# Fitting a nanobody to RsfS

Our starting design is a nanobody modelled against RsfS, a ribosomal silencing factor from Bacteroidota. Its CDR3 loop lies across the target's strands, while CDR2 and part of the framework rest along a helical stretch.

Target: MTKQVIPSTAKLRTIIVEALLDKKGCEVITLDLKKLNERPTDYFIIAHGESTTQVKALADNVEKEAVENGMKPLHVEGVKNSEWIIMDFADVMVHIFHREKRDFYQLEELWNDAKVAEHSDKPKKVKK

Starting nanobody: QVQLVETGGGLVQAGGSLRLSCAASGNISRLYIMGWFRQAPGKQRELVAAISSAGNPNYADSVKGRFTISRDNTKGSVYLQMNSLKPEDTAVYYCAAMSYLVGESEFSYWGRGTQVTVSS

Predicted starting complex, target first:
Amino acid sequence: MTKQVIPSTAKLRTIIVEALLDKKGCEVITLDLKKLNERPTDYFIIAHGESTTQVKALADNVEKEAVENGMKPLHVEGVKNSEWIIMDFADVMVHIFHREKRDFYQLEELWNDAKVAEHSDKPKKVKK
Amino acid sequence: QVQLVETGGGLVQAGGSLRLSCAASGNISRLYIMGWFRQAPGKQRELVAAISSAGNPNYADSVKGRFTISRDNTKGSVYLQMNSLKPEDTAVYYCAAMSYLVGESEFSYWGRGTQVTVSS
Repeated sequence: MTKQVIPSTAKLRTIIVEALLDKKGCEVITLDLKKLNERPTDYFIIAHGESTTQVKALADNVEKEAVENGMKPLHVEGVKNSEWIIMDFADVMVHIFHREKRDFYQLEELWNDAKVAEHSDKPKKVKK
Repeated sequence: QVQLVETGGGLVQAGGSLRLSCAASGNISRLYIMGWFRQAPGKQRELVAAISSAGNPNYADSVKGRFTISRDNTKGSVYLQMNSLKPEDTAVYYCAAMSYLVGESEFSYWGRGTQVTVSS
């Protein structure tokens, strides 16, 4: 069949953010890294889940929606433990953390010169 | 791959200072995050400070204002200036590094550690 049109980076970012929100991803943000020196990619999209099961479900939905729109991830890492999953879409890297690992690493502080877009109005409270 | 070697540990009086150095060798071009962890006897290893290749640091609350991390991307070196040391800073300090490429989602490279002992 004909080659599917690869989505623009902007469209891909929208697909990913919506996929994260659809599965109740918490504190979904985008970091625009394009003006930083020695950056690993152009954008990070960061979210967390409250359990490793939710982290896995978030990653699965991002992959499903991206593939349905013509873009497979180049690499996916961290699925075995599902405490920090990285999905590499070349110009976009998706970071899906378990809540505790997000707090531990504070990835957004390490890239705090990046322009931030927030996509979630209120994170859900989690009962133990 | 990548080798990390720490130097600069030792014994120091409370209120004193030490400077730790970590030299990386091997394929150092993709070490996007480098940092320092520490582990005191009977405690879990904890992050002390990290710094991205863009030069942005973060710090554990317990060391903020007293410790300063820096790096030299060309040499693949990371440094930790530790001022106003307290006995509770006593630990083995480990240099660590992370690459986002080739399946490395956490700190993948670790030094052997250097002992820091702060006497009261």

Numbering runs sequentially along each chain, without an antibody scheme. The binder's Tyr100 sits in a largely nonpolar patch, its CDR2 gathers around target Leu110, and its Phe37 and Leu47 meet target Phe104. Every structure and binding outcome we discuss is computed, not measured. Each candidate is made from the best design so far, called the parent.

## 1. Y32R

The binder's Tyr32, in CDR1, rests against target Pro40. Does arginine here improve or worsen binding?

It worsens predicted binding greatly, so the parent stays. The candidate cannot be placed reliably on the target, leaving no contacts to interpret.

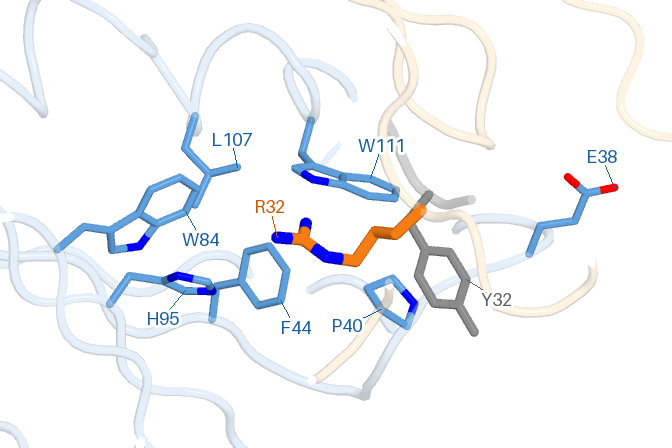
Y32R near target Glu38, Pro40 and Trp111, with the old side chain gray, the new one orange and target residues blue. Dashes in these pictures mark polar contacts in a single prediction; the discussion ignores those that don't recur across predictions.

## 2. Y100F

In CDR3, Tyr100 touches target Pro40, Phe44, Ile86, Met93 and His95. How would phenylalanine change the interaction?

It is predicted to strengthen it, and this candidate becomes the parent. Phe100 keeps those contacts and adds target Trp111. Only a hydroxyl is removed, which suggests that this greasy patch accommodates a polar group poorly.

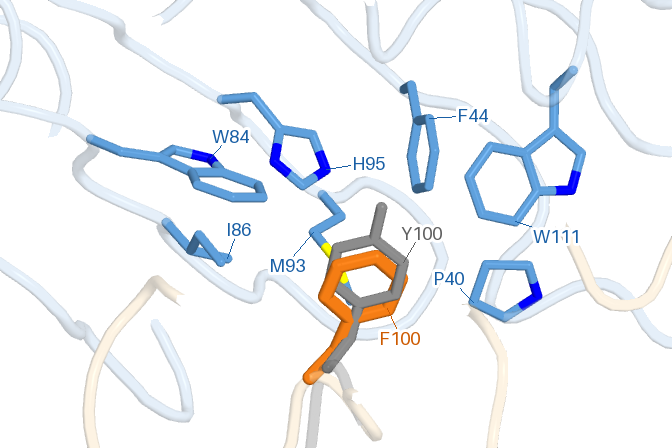
Y100F among target Pro40, Phe44, Ile86, Met93, His95 and Trp111.

## 3. Y32R

With Phe100 in place, the binder's Tyr32 touches target Arg39 as well as Pro40. Does arginine make this parent bind better?

No, it is predicted to bind worse, and we keep the parent. Arg32 retains only the Pro40 contact, and binder Ser53 loses its packing against target Glu38. Repulsion from the target's Arg39 is a plausible cause.

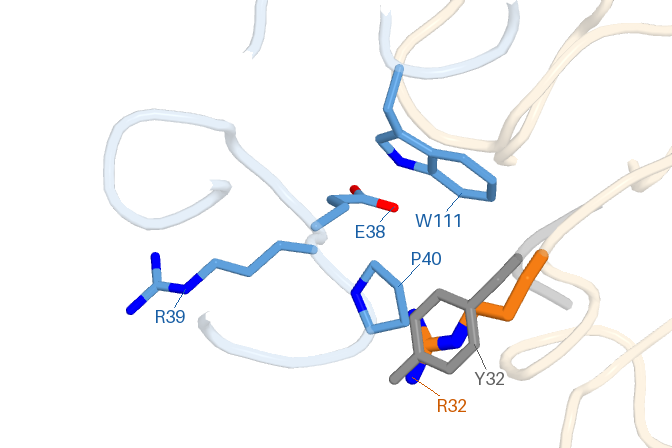
Y32R beside target Glu38, Arg39, Pro40 and Trp111.

## 4. Y32D

Take the same Tyr32, against target Arg39 and Pro40. Does aspartate help or hurt?

It helps predicted binding greatly and is carried forward. Asp32 only grazes target Pro40 and Trp111, but binder Arg30 now meets Pro40, and Phe100 reaches target Leu107. A close pairing of like charges, binder Glu106 and target Glu83, also disappears, though it does so with Arg32 too. Charge may better explain the contrast: near target Arg39, a negative side chain should be more welcome than a positive one.

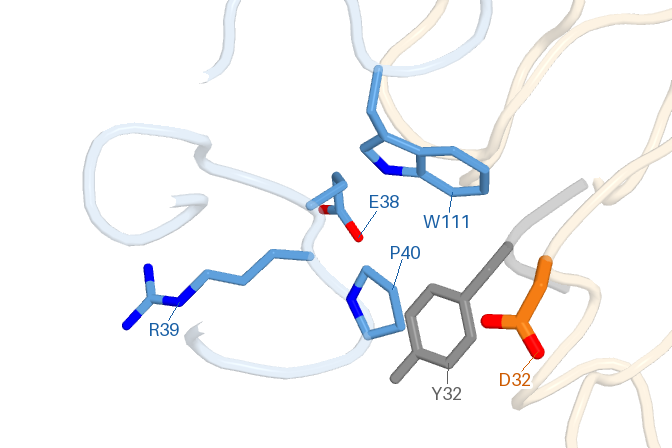
Y32D beside target Glu38, Arg39, Pro40 and Trp111.

## 5. N58P

In CDR2, Asn58 hydrogen-bonds to the backbone of target Tyr105 and leans on target Leu110. What would proline do to the interaction?

It would weaken it sharply, by prediction, so Asn58 stays. Pro58 touches target Glu109 and Leu110 but cannot donate a hydrogen bond. Binder Asn56 also loses its bonds to target Leu110 and Asp113, while gaining one to Asn112. The new contacts probably cannot repay the disrupted network.

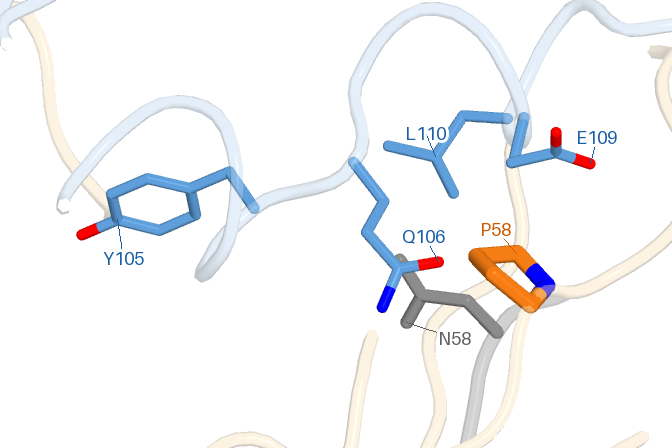
N58P with target Tyr105, Gln106, Glu109 and Leu110.

## 6. S105P

The binder's Ser105, in CDR3, touches target Trp84 and Ile86 and hydrogen-bonds to the Trp84 backbone. Does proline here make a better binder?

Yes, predicted binding goes up, and we have a new parent. Pro105 gives up the hydrogen bond but contacts target Glu77 and Gly78 as well as Trp84 and Ile86. Binder Leu101 gains target Ile86 and Met93, although Phe100 loses target Leu107. The ring may stiffen the loop in a shape that fits the strands.

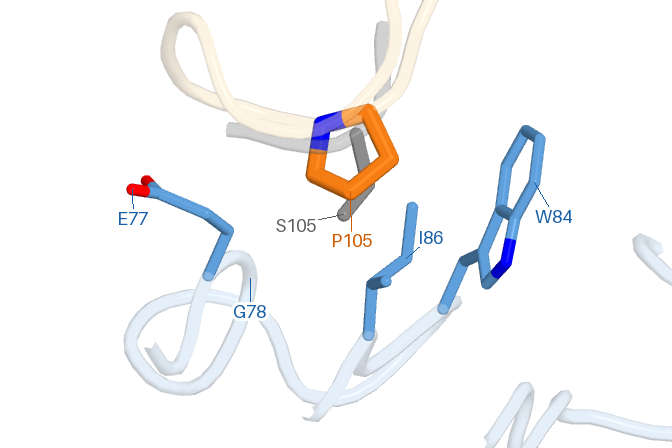
S105P against target Glu77, Gly78, Trp84 and Ile86.

## 7. F107Y

Further along CDR3, Phe107 lies against target Tyr105. Is tyrosine an improvement or a setback?

Neither; it looks neutral in the prediction, and the parent stays. Tyr107 keeps the same contact, while gains and losses elsewhere may cancel. Either aromatic ring seems to serve.

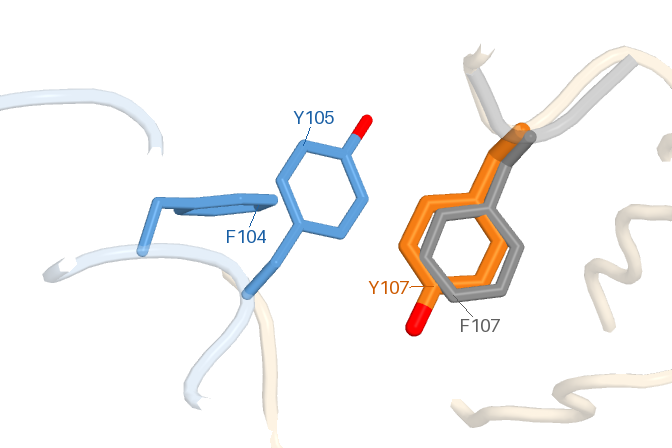
F107Y next to target Phe104 and Tyr105.

## 8. P105D

The binder's Pro105 covers target Glu77, Gly78, Trp84 and Ile86. How would aspartate affect binding?

It is predicted to weaken it severely, so proline remains. No dependable bound arrangement emerges. We can only suspect that a carboxylate is unwelcome beside target Glu77 and its nonpolar neighbours.

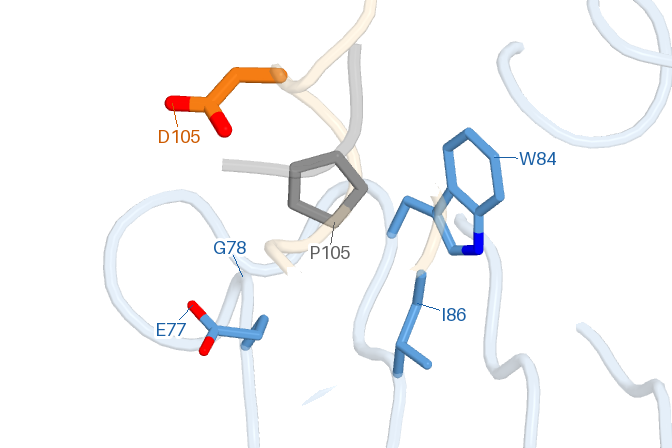
P105D laid onto the parent's pose, with target Glu77, Gly78, Trp84 and Ile86.

## 9. S53G

In CDR2, Ser53 now only brushes target Glu38 and Trp111. Does glycine tighten binding?

No, predicted binding stays about the same, and we keep serine. Gly53 brushes the same residues, so the side chain apparently contributes little in this parent.

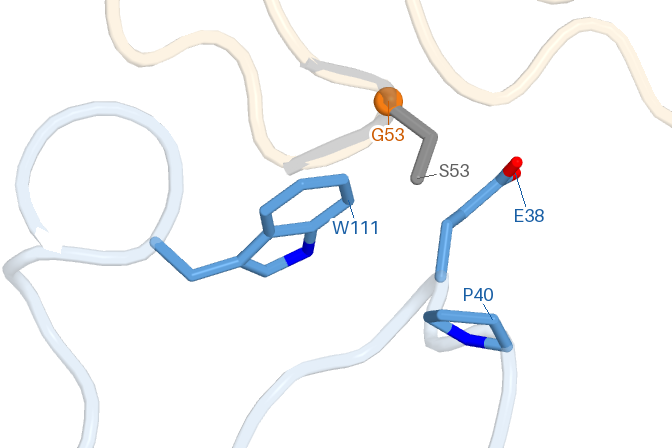
S53G near target Glu38, Pro40 and Trp111.

## 10. A54L

The binder's Ala54 lightly touches target Leu36, Glu38, Leu110, Trp111 and Asp113. Does the larger leucine improve or worsen binding?

It worsens it in the prediction and is dropped. Leu54 settles against target Leu36 and Trp111, but binder Asn56 loses its contact with target Asn112 and its hydrogen bond to Asp113. The added bulk may nudge CDR2 away from those polar partners.

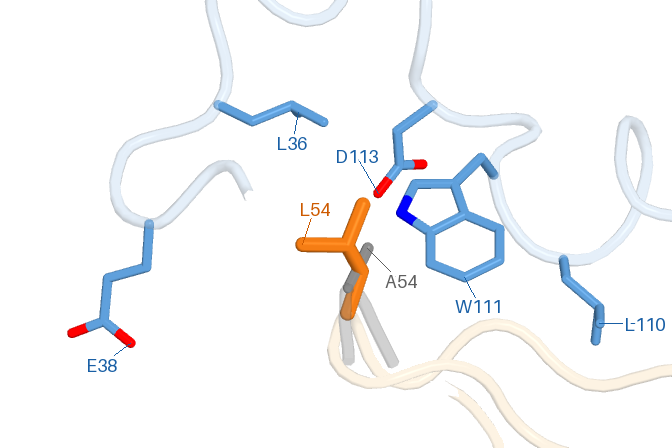
A54L among target Leu36, Glu38, Leu110, Trp111 and Asp113.

## 11. E106Y

In CDR3, Glu106 scarcely reaches target Tyr105. How would tyrosine change the interaction?

It is expected to weaken it greatly, so the parent stands. Tyr106 makes only glancing contact with target Asn81, Glu83 and Tyr105. Binder Asn56 loses target Asn112, while binder Ser53 gains a hydrogen bond to the backbone of target Glu38. These shifts do not explain so large a loss.

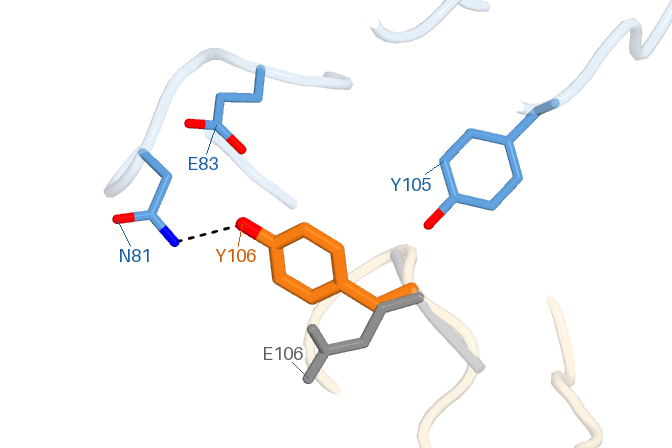
E106Y near target Asn81, Glu83 and Tyr105.

## 12. P105V

Return to the binder's Pro105, on target Glu77, Gly78, Trp84 and Ile86. Does valine, nonpolar and similar in size, bind better?

No, modelled binding is worse, and proline stays. Val105 touches the same residues, but binder Leu101 loses target Ile86. That fits the idea that proline shapes the loop as well as filling space.

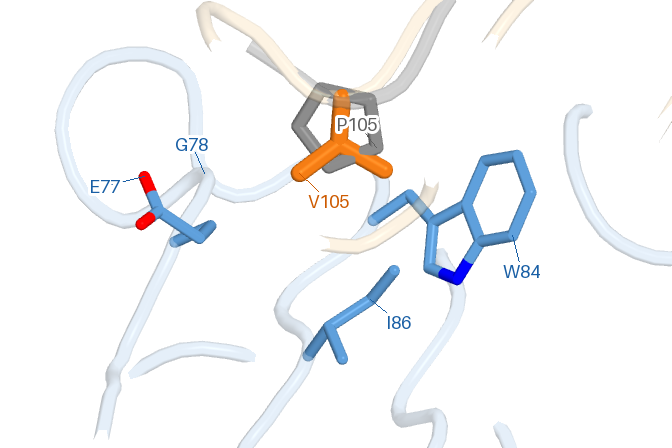
P105V against target Glu77, Gly78, Trp84 and Ile86.

## 13. F100Y

The binder's Phe100 now contacts target Pro40, Phe44, Trp84, Ile86, Met93, His95 and Trp111. Does restoring tyrosine help or hurt in this parent?

It hurts predicted binding badly, and we keep phenylalanine. Tyr100 holds every contact except target Trp111, which binder Ile33 also loses. The hydroxyl again seems to hinder packing against that tryptophan.

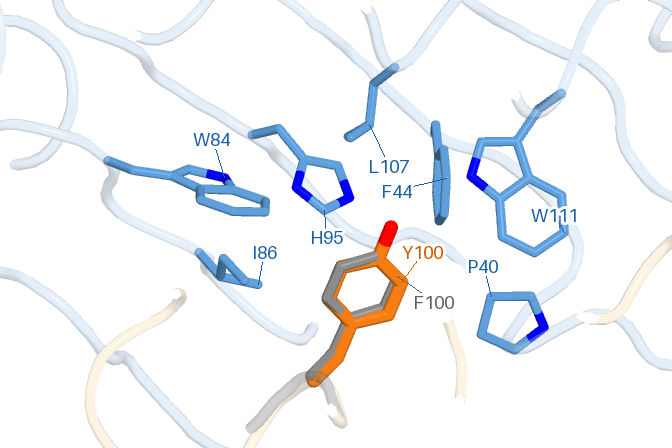
F100Y among target Pro40, Phe44, Trp84, Ile86, His95 and Trp111.

## 14. F100V

Consider the same Phe100, spanning the patch that includes target Phe44, Ile86 and Trp111. What would valine do to binding?

It would weaken it greatly, according to the prediction, and the parent is unchanged. There is no trustworthy placement to inspect, but valine is probably too short to fill the space the ring occupies.

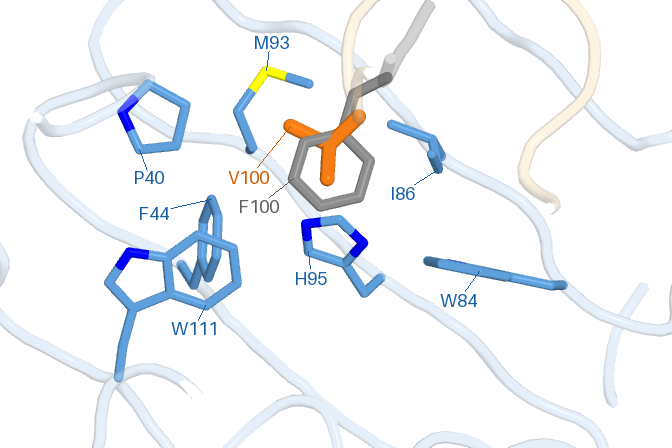
F100V with target Pro40, Phe44, Trp84, Ile86, Met93, His95 and Trp111.

## 15. E106Q

The binder's Glu106 still just skims target Tyr105. Does uncharged glutamine make a better binder?

No, computed binding is about the same, and glutamate stays. Gln106 makes the same faint contact. The charge appears dispensable, so tyrosine's penalty here more likely reflects its size or shape.

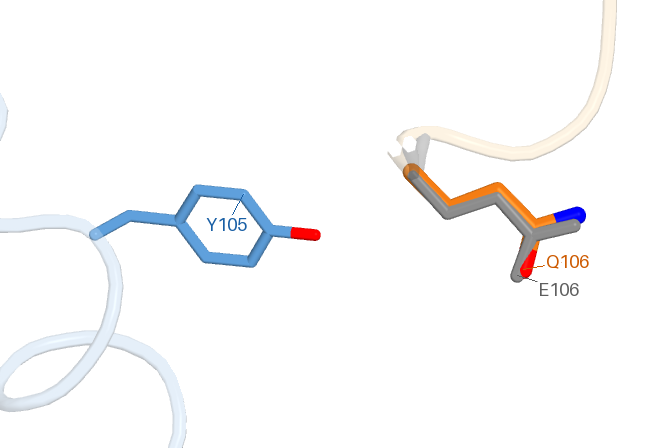
E106Q beside target Tyr105.

## What RsfS wants from a binder

The best design carries Y32D+Y100F+S105P. It is predicted to bind far better than the start, with a confidently modelled interface.

Best design: QVQLVETGGGLVQAGGSLRLSCAASGNISRLDIMGWFRQAPGKQRELVAAISSAGNPNYADSVKGRFTISRDNTKGSVYLQMNSLKPEDTAVYYCAAMSFLVGEPEFSYWGRGTQVTVSS

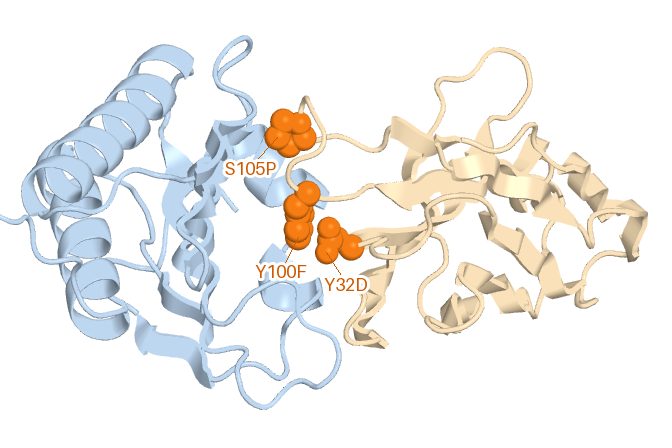
The whole final complex, with the target pale blue, the binder pale orange and the side chains of Y32D+Y100F+S105P as orange spheres.

The predictions favor a nonpolar CDR3 core over the target's strands. Binder position 100 does best with phenylalanine, a large ring without a hydroxyl, and position 105 with proline. The binder's Met98 and Leu101 extend this packing, and its Glu104 hydrogen-bonds to target Asn81.

Along the helical stretch, they favor compact polar CDR2 residues: Ser52 and Asn56 bond to the backbone of target Leu110, and Asn58 to that of target Tyr105. Nonpolar contacts surround them, with binder Ile33 on target Leu110 and Trp111, binder Phe37 and Leu47 on target Phe104, and an aromatic ring at binder position 107 on target Tyr105. At binder position 32, near target Arg39, aspartate is preferred despite little direct contact.

The binder mutations S53G, E106Q and F107Y each look neutral. The predictions advise against arginine at 32, leucine at 54, proline at 58, tyrosine or valine at 100, aspartate or valine at 105, and tyrosine at 106.